Engineer: The target is an endonuclease/exonuclease/phosphatase domain-containing protein from Artemia franciscana: MAMEINRYQADVLCLSETKLNGVSEETIPVRDSDNFYLFLNSGACDGSVDHEVGFMIGRRAQKALLAWDPVNPRIARLRLKGRLSNISIIAVYAPTRAVTDADKDSFYTDLEITMQKCPKRDFLILAGDWNSRVGPKDPNIRYFWSIHVQPAVLQWR

The starting design is a 75-residue minibinder: SNNFVFIIPRSEIKVFMKALREINKAIRKGNHDEEELFKKAVKIIKKGTGKKELSEEEKKAVRKLVRLLLSSYQQ

A model of the two together, with the target as the first chain:
Amino acid sequence: MAMEINRYQADVLCLSETKLNGVSEETIPVRDSDNFYLFLNSGACDGSVDHEVGFMIGRRAQKALLAWDPVNPRIARLRLKGRLSNISIIAVYAPTRAVTDADKDSFYTDLEITMQKCPKRDFLILAGDWNSRVGPKDPNIRYFWSIHVQPAVLQWR
Amino acid sequence: SNNFVFIIPRSEIKVFMKALREINKAIRKGNHDEEELFKKAVKIIKKGTGKKELSEEEKKAVRKLVRLLLSSYQQ
């Protein structure tokens, strides 16, 4: 996994369906390299393994990391230091038709609260896996969005 | 793939969330007409932001959002 992700040269990957219980942080070394990724998992603490979102963070983004917040299995927040403004990234795994109306409403409430908690001066990015395909969940971990550092936007050295 | 990114102005978070909620509500009540839902979302955003017209880029983003919400529900 880490070697395949390293080929993309991404600074941040937003992940869904990590299949990991609980909230965790792990350093993932790249084989035959001094490089490593920081893996952040936002999963349920009740043993459930559905939905889990997370981040895979390369070395430049690790240096810019200010905070992260494992809100729930469908929502995670990452905050990075930027050049002109800091950056809040919210990764979501949106509910589908199969989810009850009450749980959908809870998701949108939690999302709004999470977005409103972001500092007013931050550049706010909402990255979504809106799960618009019908059928069984894909059992494999996947990424749905990546960021590459732009020198004019981020103050990473 | 059905992934997307929205860059949301800080002052428009409440309006964005209202549009999301109202479109999902309309879909749950049986309105599956993309164009009607798009017009509804545009109206909500214009009212909440005070804008007379949305830019073509803004309209494109709203239409993408409506399509994703519809596709997520109807599939």

What does the site look like?

Analyst: The target offers strand residues Phe123 to Asp129, Phe144 and Trp145, a helical surface including Asp105, Tyr108, Glu112 and Met115, and loops bearing Arg97, Lys120 to Asp122, and Trp130. All structures and binding changes here are computed predictions, not laboratory measurements.

Engineer: Describe the change in predicted affinity from the binder mutations N3H/R10P/L68M.

Analyst: Predicted affinity rises, and all three are kept. The starting design has no reliable placement, but this one docks. The binder's His3, on its first strand, meets target Asp129 and Phe144. Its Pro10, on the first helix, touches target Lys120, and its Met68, on the third helix, lies against target Trp130. No single mutation can take the credit.

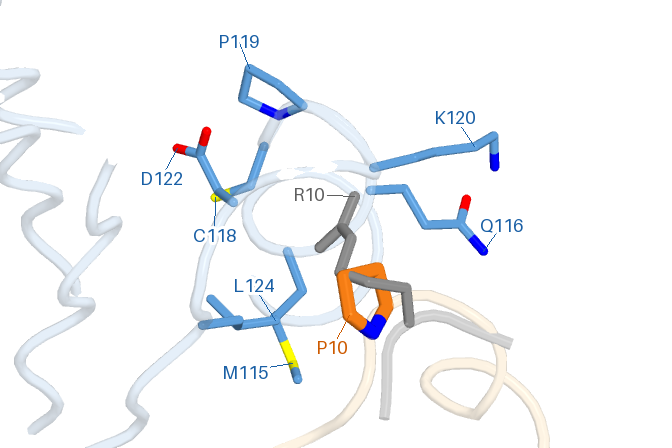
R10P near target Lys120 and Asp122, with the old side chain gray, the new one orange and target residues blue. The close-ups each come from a single predicted structure, whose polar contacts are dashed; the text goes by what most predictions agree on, which may be fewer bonds.

Engineer: Is V5A/M17L/K29E harmful or helpful?

Analyst: Harmful, the predictions suggest, so it is dropped. Binder Ala5 keeps target Trp145 and adds Ala127, while binder Leu17 trades target Tyr108 and Leu111 for Met115. Binder position 29 has no stable contact either way. Contacts elsewhere with target Met115, Gln116 and Asp101 disappear, which may outweigh a new one with Lys104.

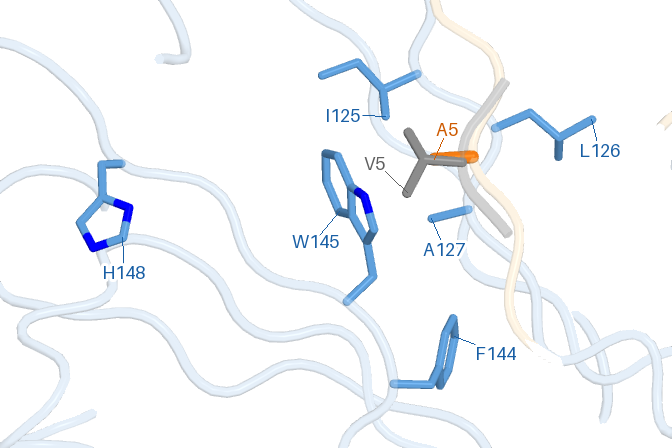
V5A with target Ala127, Phe144 and Trp145.

Engineer: Could N24R weaken the interaction with the target?

Analyst: Unlikely; it is predicted to strengthen it, and it joins the best design so far. On the binder's first helix, Asn24 hydrogen-bonds to target Tyr108. Arginine gives up that bond but still lies against the ring, and forms a salt bridge with target Asp105. A long, positive side chain seems to suit this aromatic and acidic patch, though the pose also shifts, bringing binder Asn2 against target Trp130 and binder Pro9 against target Phe123.

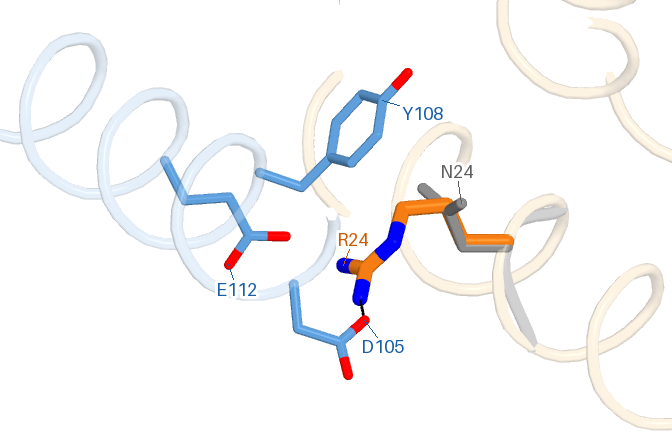
N24R with target Asp105, Tyr108 and Glu112, the old binder laid onto the new pose.

Engineer: How does predicted affinity change with H3P/P10R?

Analyst: It falls sharply. Binder Pro3 rests on target Trp145, which histidine only grazes. Binder Arg10 touches target Lys120 in place of proline's contacts with Arg121, Asp122 and Phe123. Losing that fit may hurt, as may putting proline, which lacks a backbone hydrogen-bond donor, into a strand.

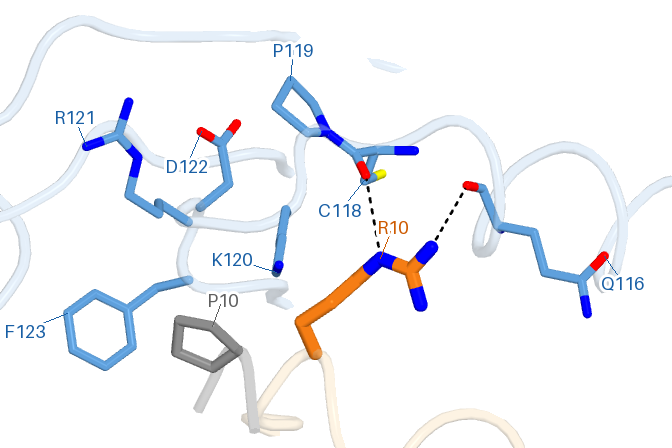
P10R beside target Lys120 through Phe123.

Engineer: Does N2Y/P10Y/M17Q help or harm?

Analyst: It harms predicted binding greatly, leaving no dependable pose. In the best design so far, binder Asn2 hydrogen-bonds to the backbone of target Trp130, binder Pro10 fits against target Arg121 to Phe123, and binder Met17 lies on target Glu112, Met115 and Gln116. Three separate patches change at once, so the cause is unresolved.

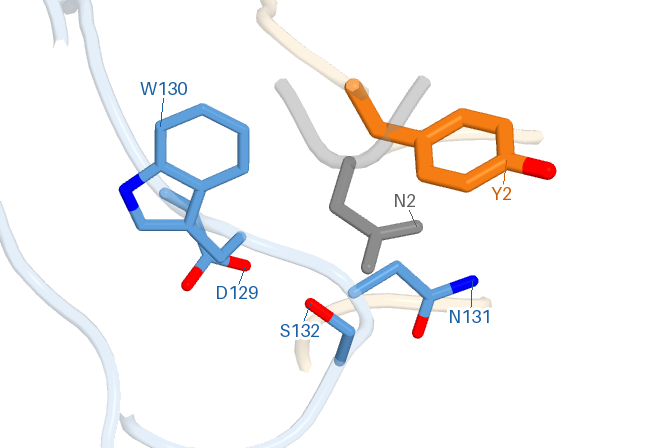
N2Y with target Asp129 through Ser132.

Engineer: Could N2K/I8L/I13F weaken the interaction?

Analyst: Yes, it is expected to weaken it considerably. Binder positions 8 and 13 still touch target Leu124, but binder Lys2 loses asparagine's hydrogen bonds to target Trp130 and only brushes Asp129. Binder Pro10 also leaves target Phe123, and binder Ser72 loses its bond to target Tyr108. The missing hydrogen bonds are a plausible cause, though the reshaped hydrophobic side chains may contribute.

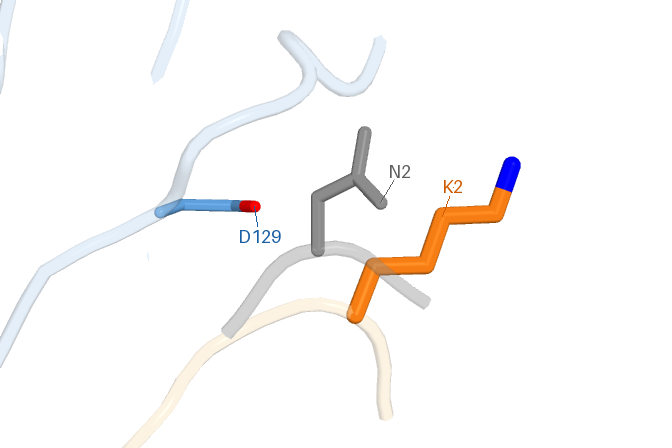
N2K near target Asp129, the old binder laid onto the new pose.

Engineer: Describe what P9L does to predicted affinity.

Analyst: It falls. Both residues sit against target Phe123, so the contacts don't explain it. Proline's rigidity may help shape the binder's short connection between strand and helix.

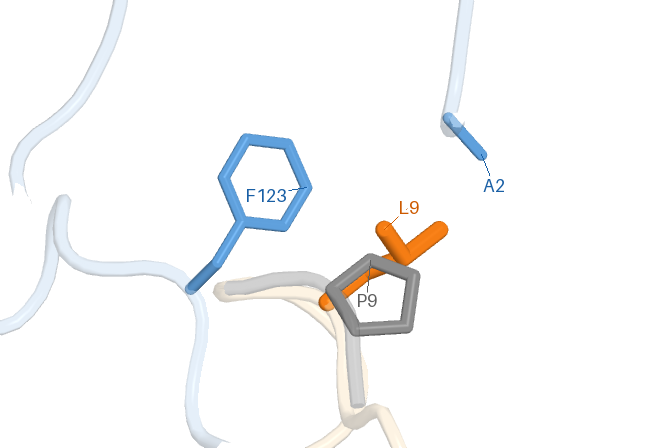
P9L with target Ala2 and Phe123.

Engineer: Is Q75E harmful or helpful?

Analyst: Neither, apparently; predicted binding is about the same, and glutamine stays. The binder's terminal residue exchanges a backbone hydrogen bond to target Arg97 for a salt bridge with it, while binder Tyr73 loses contact with target Lys104. A charge pair at a potentially mobile chain end may be worth little.

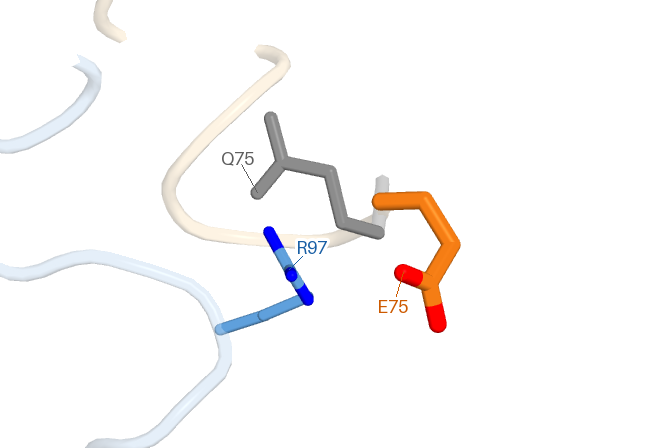
Q75E beside target Arg97.

Engineer: Might P10Y/F16T/R24V weaken the interaction?

Analyst: Yes, severely in the prediction, with no trustworthy placement left. Besides replacing binder Pro10, it removes the binder's Phe16 ring from target Met115 and Leu126, and the Arg24 charge that pairs with target Asp105. Any of these could matter.

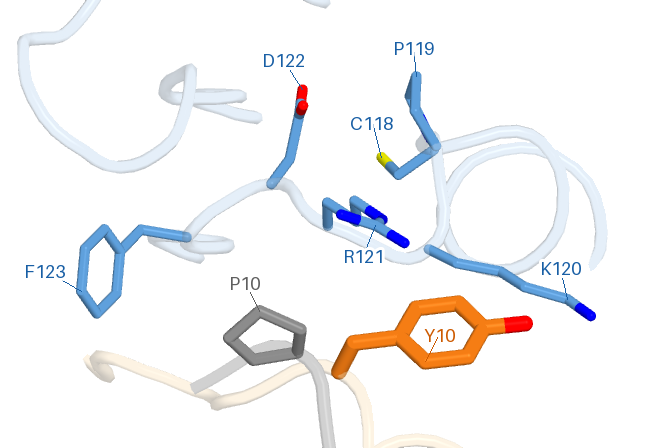
P10Y near target Arg121, Asp122 and Phe123.

Engineer: What happens to predicted affinity with I8W?

Analyst: It drops steeply. Binder position 8 keeps its backbone hydrogen bond and side-chain contact with target Leu124. Elsewhere, binder Lys14 comes close to the similarly charged target Lys120, while binder Arg24 gains a salt bridge with target Glu112. The bulky ring may disturb how strand and helix sit together. This lone mutation shows that the position is sensitive even when its backbone bond survives.

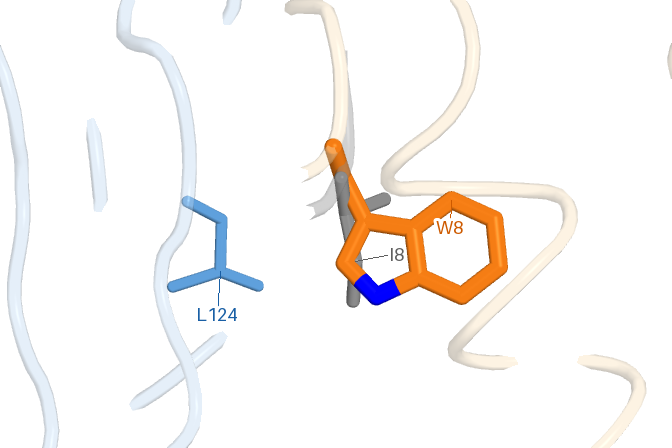
I8W against target Leu124.

Engineer: Is I8D/M17H helpful or harmful?

Analyst: Very harmful, by prediction; the binder has no convincing docked position. Aspartate puts a charge where binder Ile8 meets the nonpolar target Leu124, and histidine puts a polar ring where flexible binder Met17 meets the target helix. Both could spoil hydrophobic packing, but their effects can't be separated.

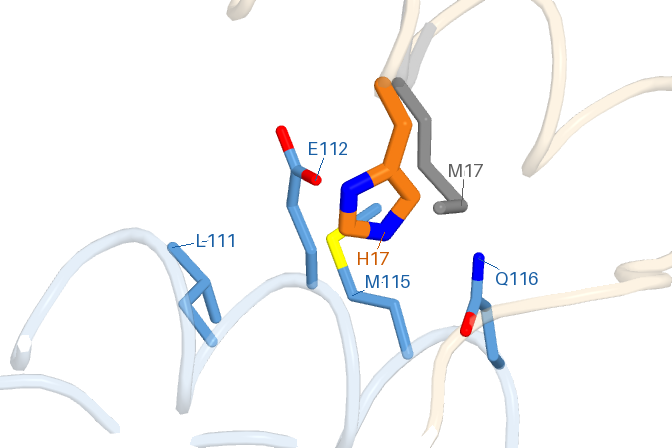
M17H with target Glu112, Met115 and Gln116, the variant laid onto the earlier design's pose.

Engineer: Could V5I/K29E/L69A weaken the interaction?

Analyst: Yes, modelled binding is weaker. Binder Ile5 adds target Ile125 and Ile147 to its Trp145 contact, and binder position 29 still has no steady partner. However, binder Ala69 hardly reaches target Tyr108, which leucine rests against, although binder Leu20 now touches that ring. Binder Phe16 also leaves target Met115 and Leu126. Thinner packing at position 69 may outweigh the gains.

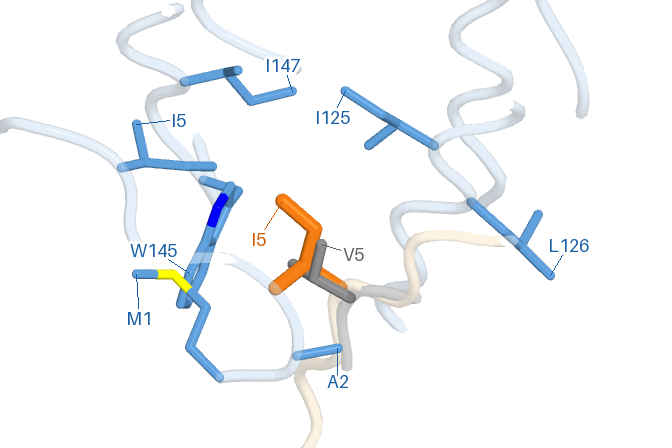
V5I with target Ile125, Trp145 and Ile147.

Engineer: Describe the change in predicted affinity from S1F/H3F/I8W.

Analyst: It falls a long way, and no reliable pose remains. Binder Ser1 and His3 only skim the target around Trp130 beforehand. Since I8W alone is very damaging in the predictions, this step says little about either phenylalanine.

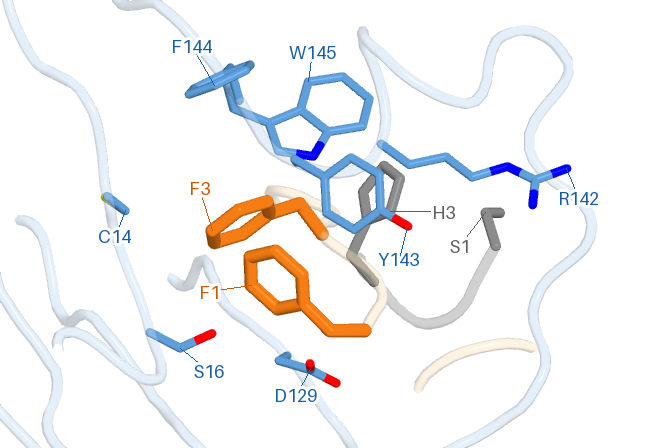
S1F/H3F near target Asp129, Phe144 and Trp145.

Engineer: Is F6V/I8A harmful or helpful?

Analyst: Strongly harmful to predicted binding. Binder positions 6 and 8 keep their backbone hydrogen bonds to target Leu126 and Leu124, respectively. But alanine loses the side-chain contact with target Leu124, and binder Phe16 leaves target Met115 and Leu126. Strand pairing seems to need enough hydrophobic bulk alongside it.

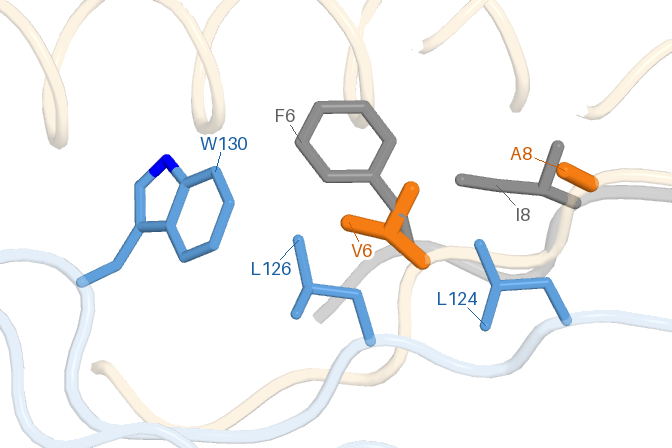
F6V/I8A with target Leu124, Leu126 and Trp130.

Engineer: Could F6I/S71A weaken the interaction?

Analyst: Unlikely; computed binding strengthens, and both mutations carry forward. Binder Ile6 keeps the backbone bond to target Leu126 and adds side-chain packing there. Binder Ala71 rests on target Trp130, replacing serine's hydrogen bonds with that residue and target Arg97. Either new nonpolar contact could be responsible. Binder Phe16 again loses its contacts, so that loss alone probably doesn't explain the earlier declines.

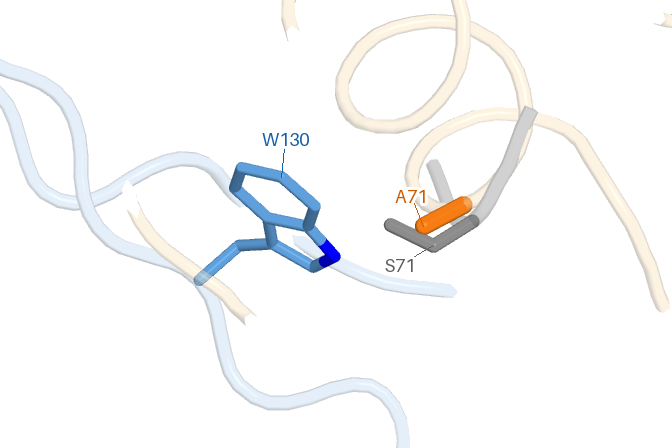
S71A beside target Trp130.

Engineer: How does predicted affinity respond to P10R/K64N?

Analyst: It falls sharply. Binder Arg10 touches target Lys120 and Arg121 and gains a backbone bond with Asp122, but loses proline's contact with Phe123. Binder Met17 leaves target Glu112, which binder Arg21 and Arg24 now contact. Binder position 64 only grazes target Trp130 either way. That makes P10R the likelier cause, perhaps through lost rigidity or added charge beside a basic loop, though it isn't isolated.

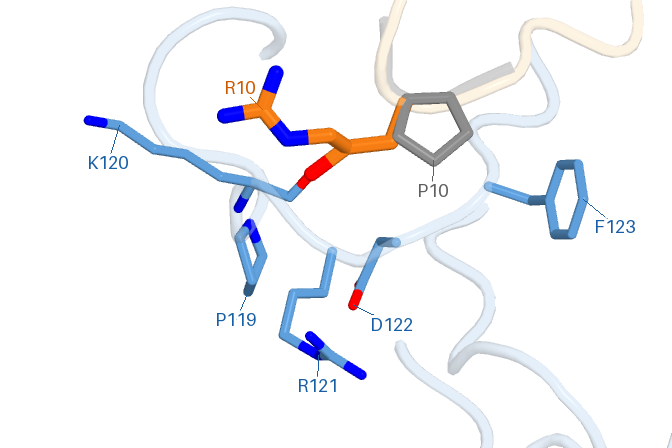
P10R with target Pro119 through Phe123.

Engineer: Does Y73K harm or help?

Analyst: Neither, as far as predicted binding goes, so tyrosine stays. Binder Tyr73 lies on target Lys104 and Tyr108 and hydrogen-bonds to Asp105, whereas lysine makes only a backbone hydrogen bond to target Lys104. New contacts from binder Gln74 and Gln75 to the target's Asp101 and Asp105 patch may compensate.

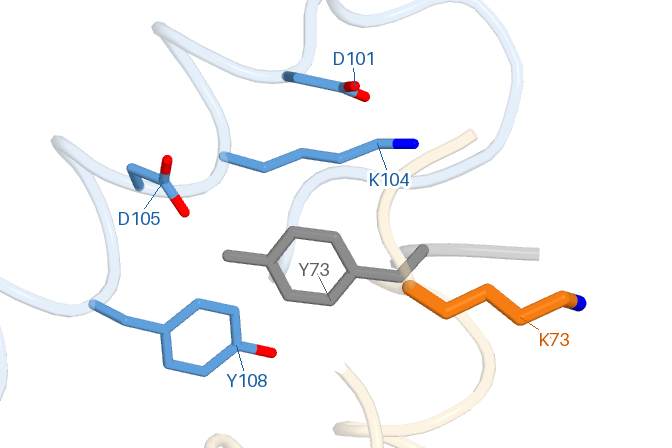
Y73K with target Asp101, Lys104, Asp105 and Tyr108.

Engineer: Could H3G weaken the interaction?

Analyst: Unlikely; it is expected to stay similar, and histidine is retained. Binder Gly3 gives up packing against target Phe144 and Trp145 but gains a backbone hydrogen bond to Asp129. Binder Asn2 loses its backbone pairing with target Trp130, and binder Phe4 leaves target Leu126. The histidine ring therefore looks dispensable.

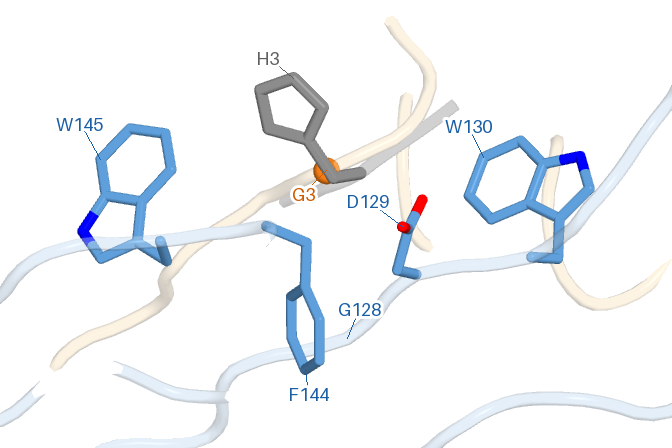
H3G near target Asp129, Phe144 and Trp145.

Engineer: Which design is best overall?

Analyst: The one carrying N3H/F6I/R10P/N24R/L68M/S71A, with a confidently modelled interface and far better predicted binding than the start: SNHFVIIIPPSEIKVFMKALREIRKAIRKGNHDEEELFKKAVKIIKKGTGKKELSEEEKKAVRKLVRMLLASYQQ

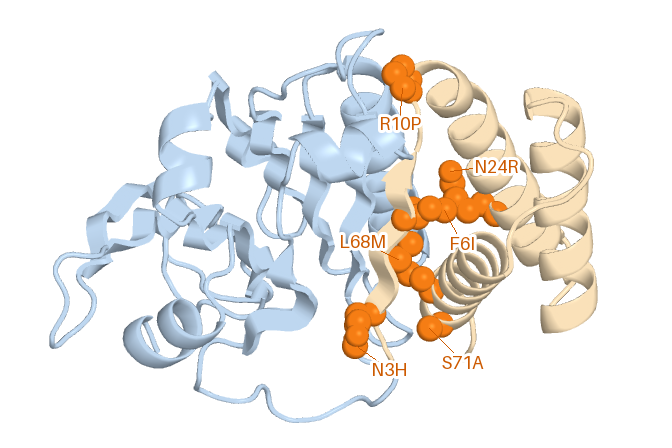
The whole final complex, target pale blue and binder pale orange, with side chains that differ from the start as orange spheres.

Engineer: What does this target want from a binder?

Analyst: The predictions favor a binder strand whose positions 4, 6 and 8 pair with the backbone of target Gly128, Leu126 and Leu124, with isoleucines at 6 and 8 covering the two leucines. They favor prolines at binder positions 9 and 10 beside target Phe123, and arginine at 24 reaching past target Tyr108 to Asp105. Nonpolar binder side chains complete the fit: Met17 on target Met115, Leu69 on target Tyr108, and Met68 and Ala71 on target Trp130, whose backbone bonds to the binder's small, polar Asn2. The evidence is cleanest for binder Ile8, Pro9 and Arg24, where single mutations isolate the effect.

Binder positions 3, 73 and 75 each tolerate a substitution. The predictions argue against replacing either proline or putting tryptophan at position 8. Less directly, they argue against making that position tiny or charged, or swapping the hydrophobic interface residues of the binder's first helix for polar ones.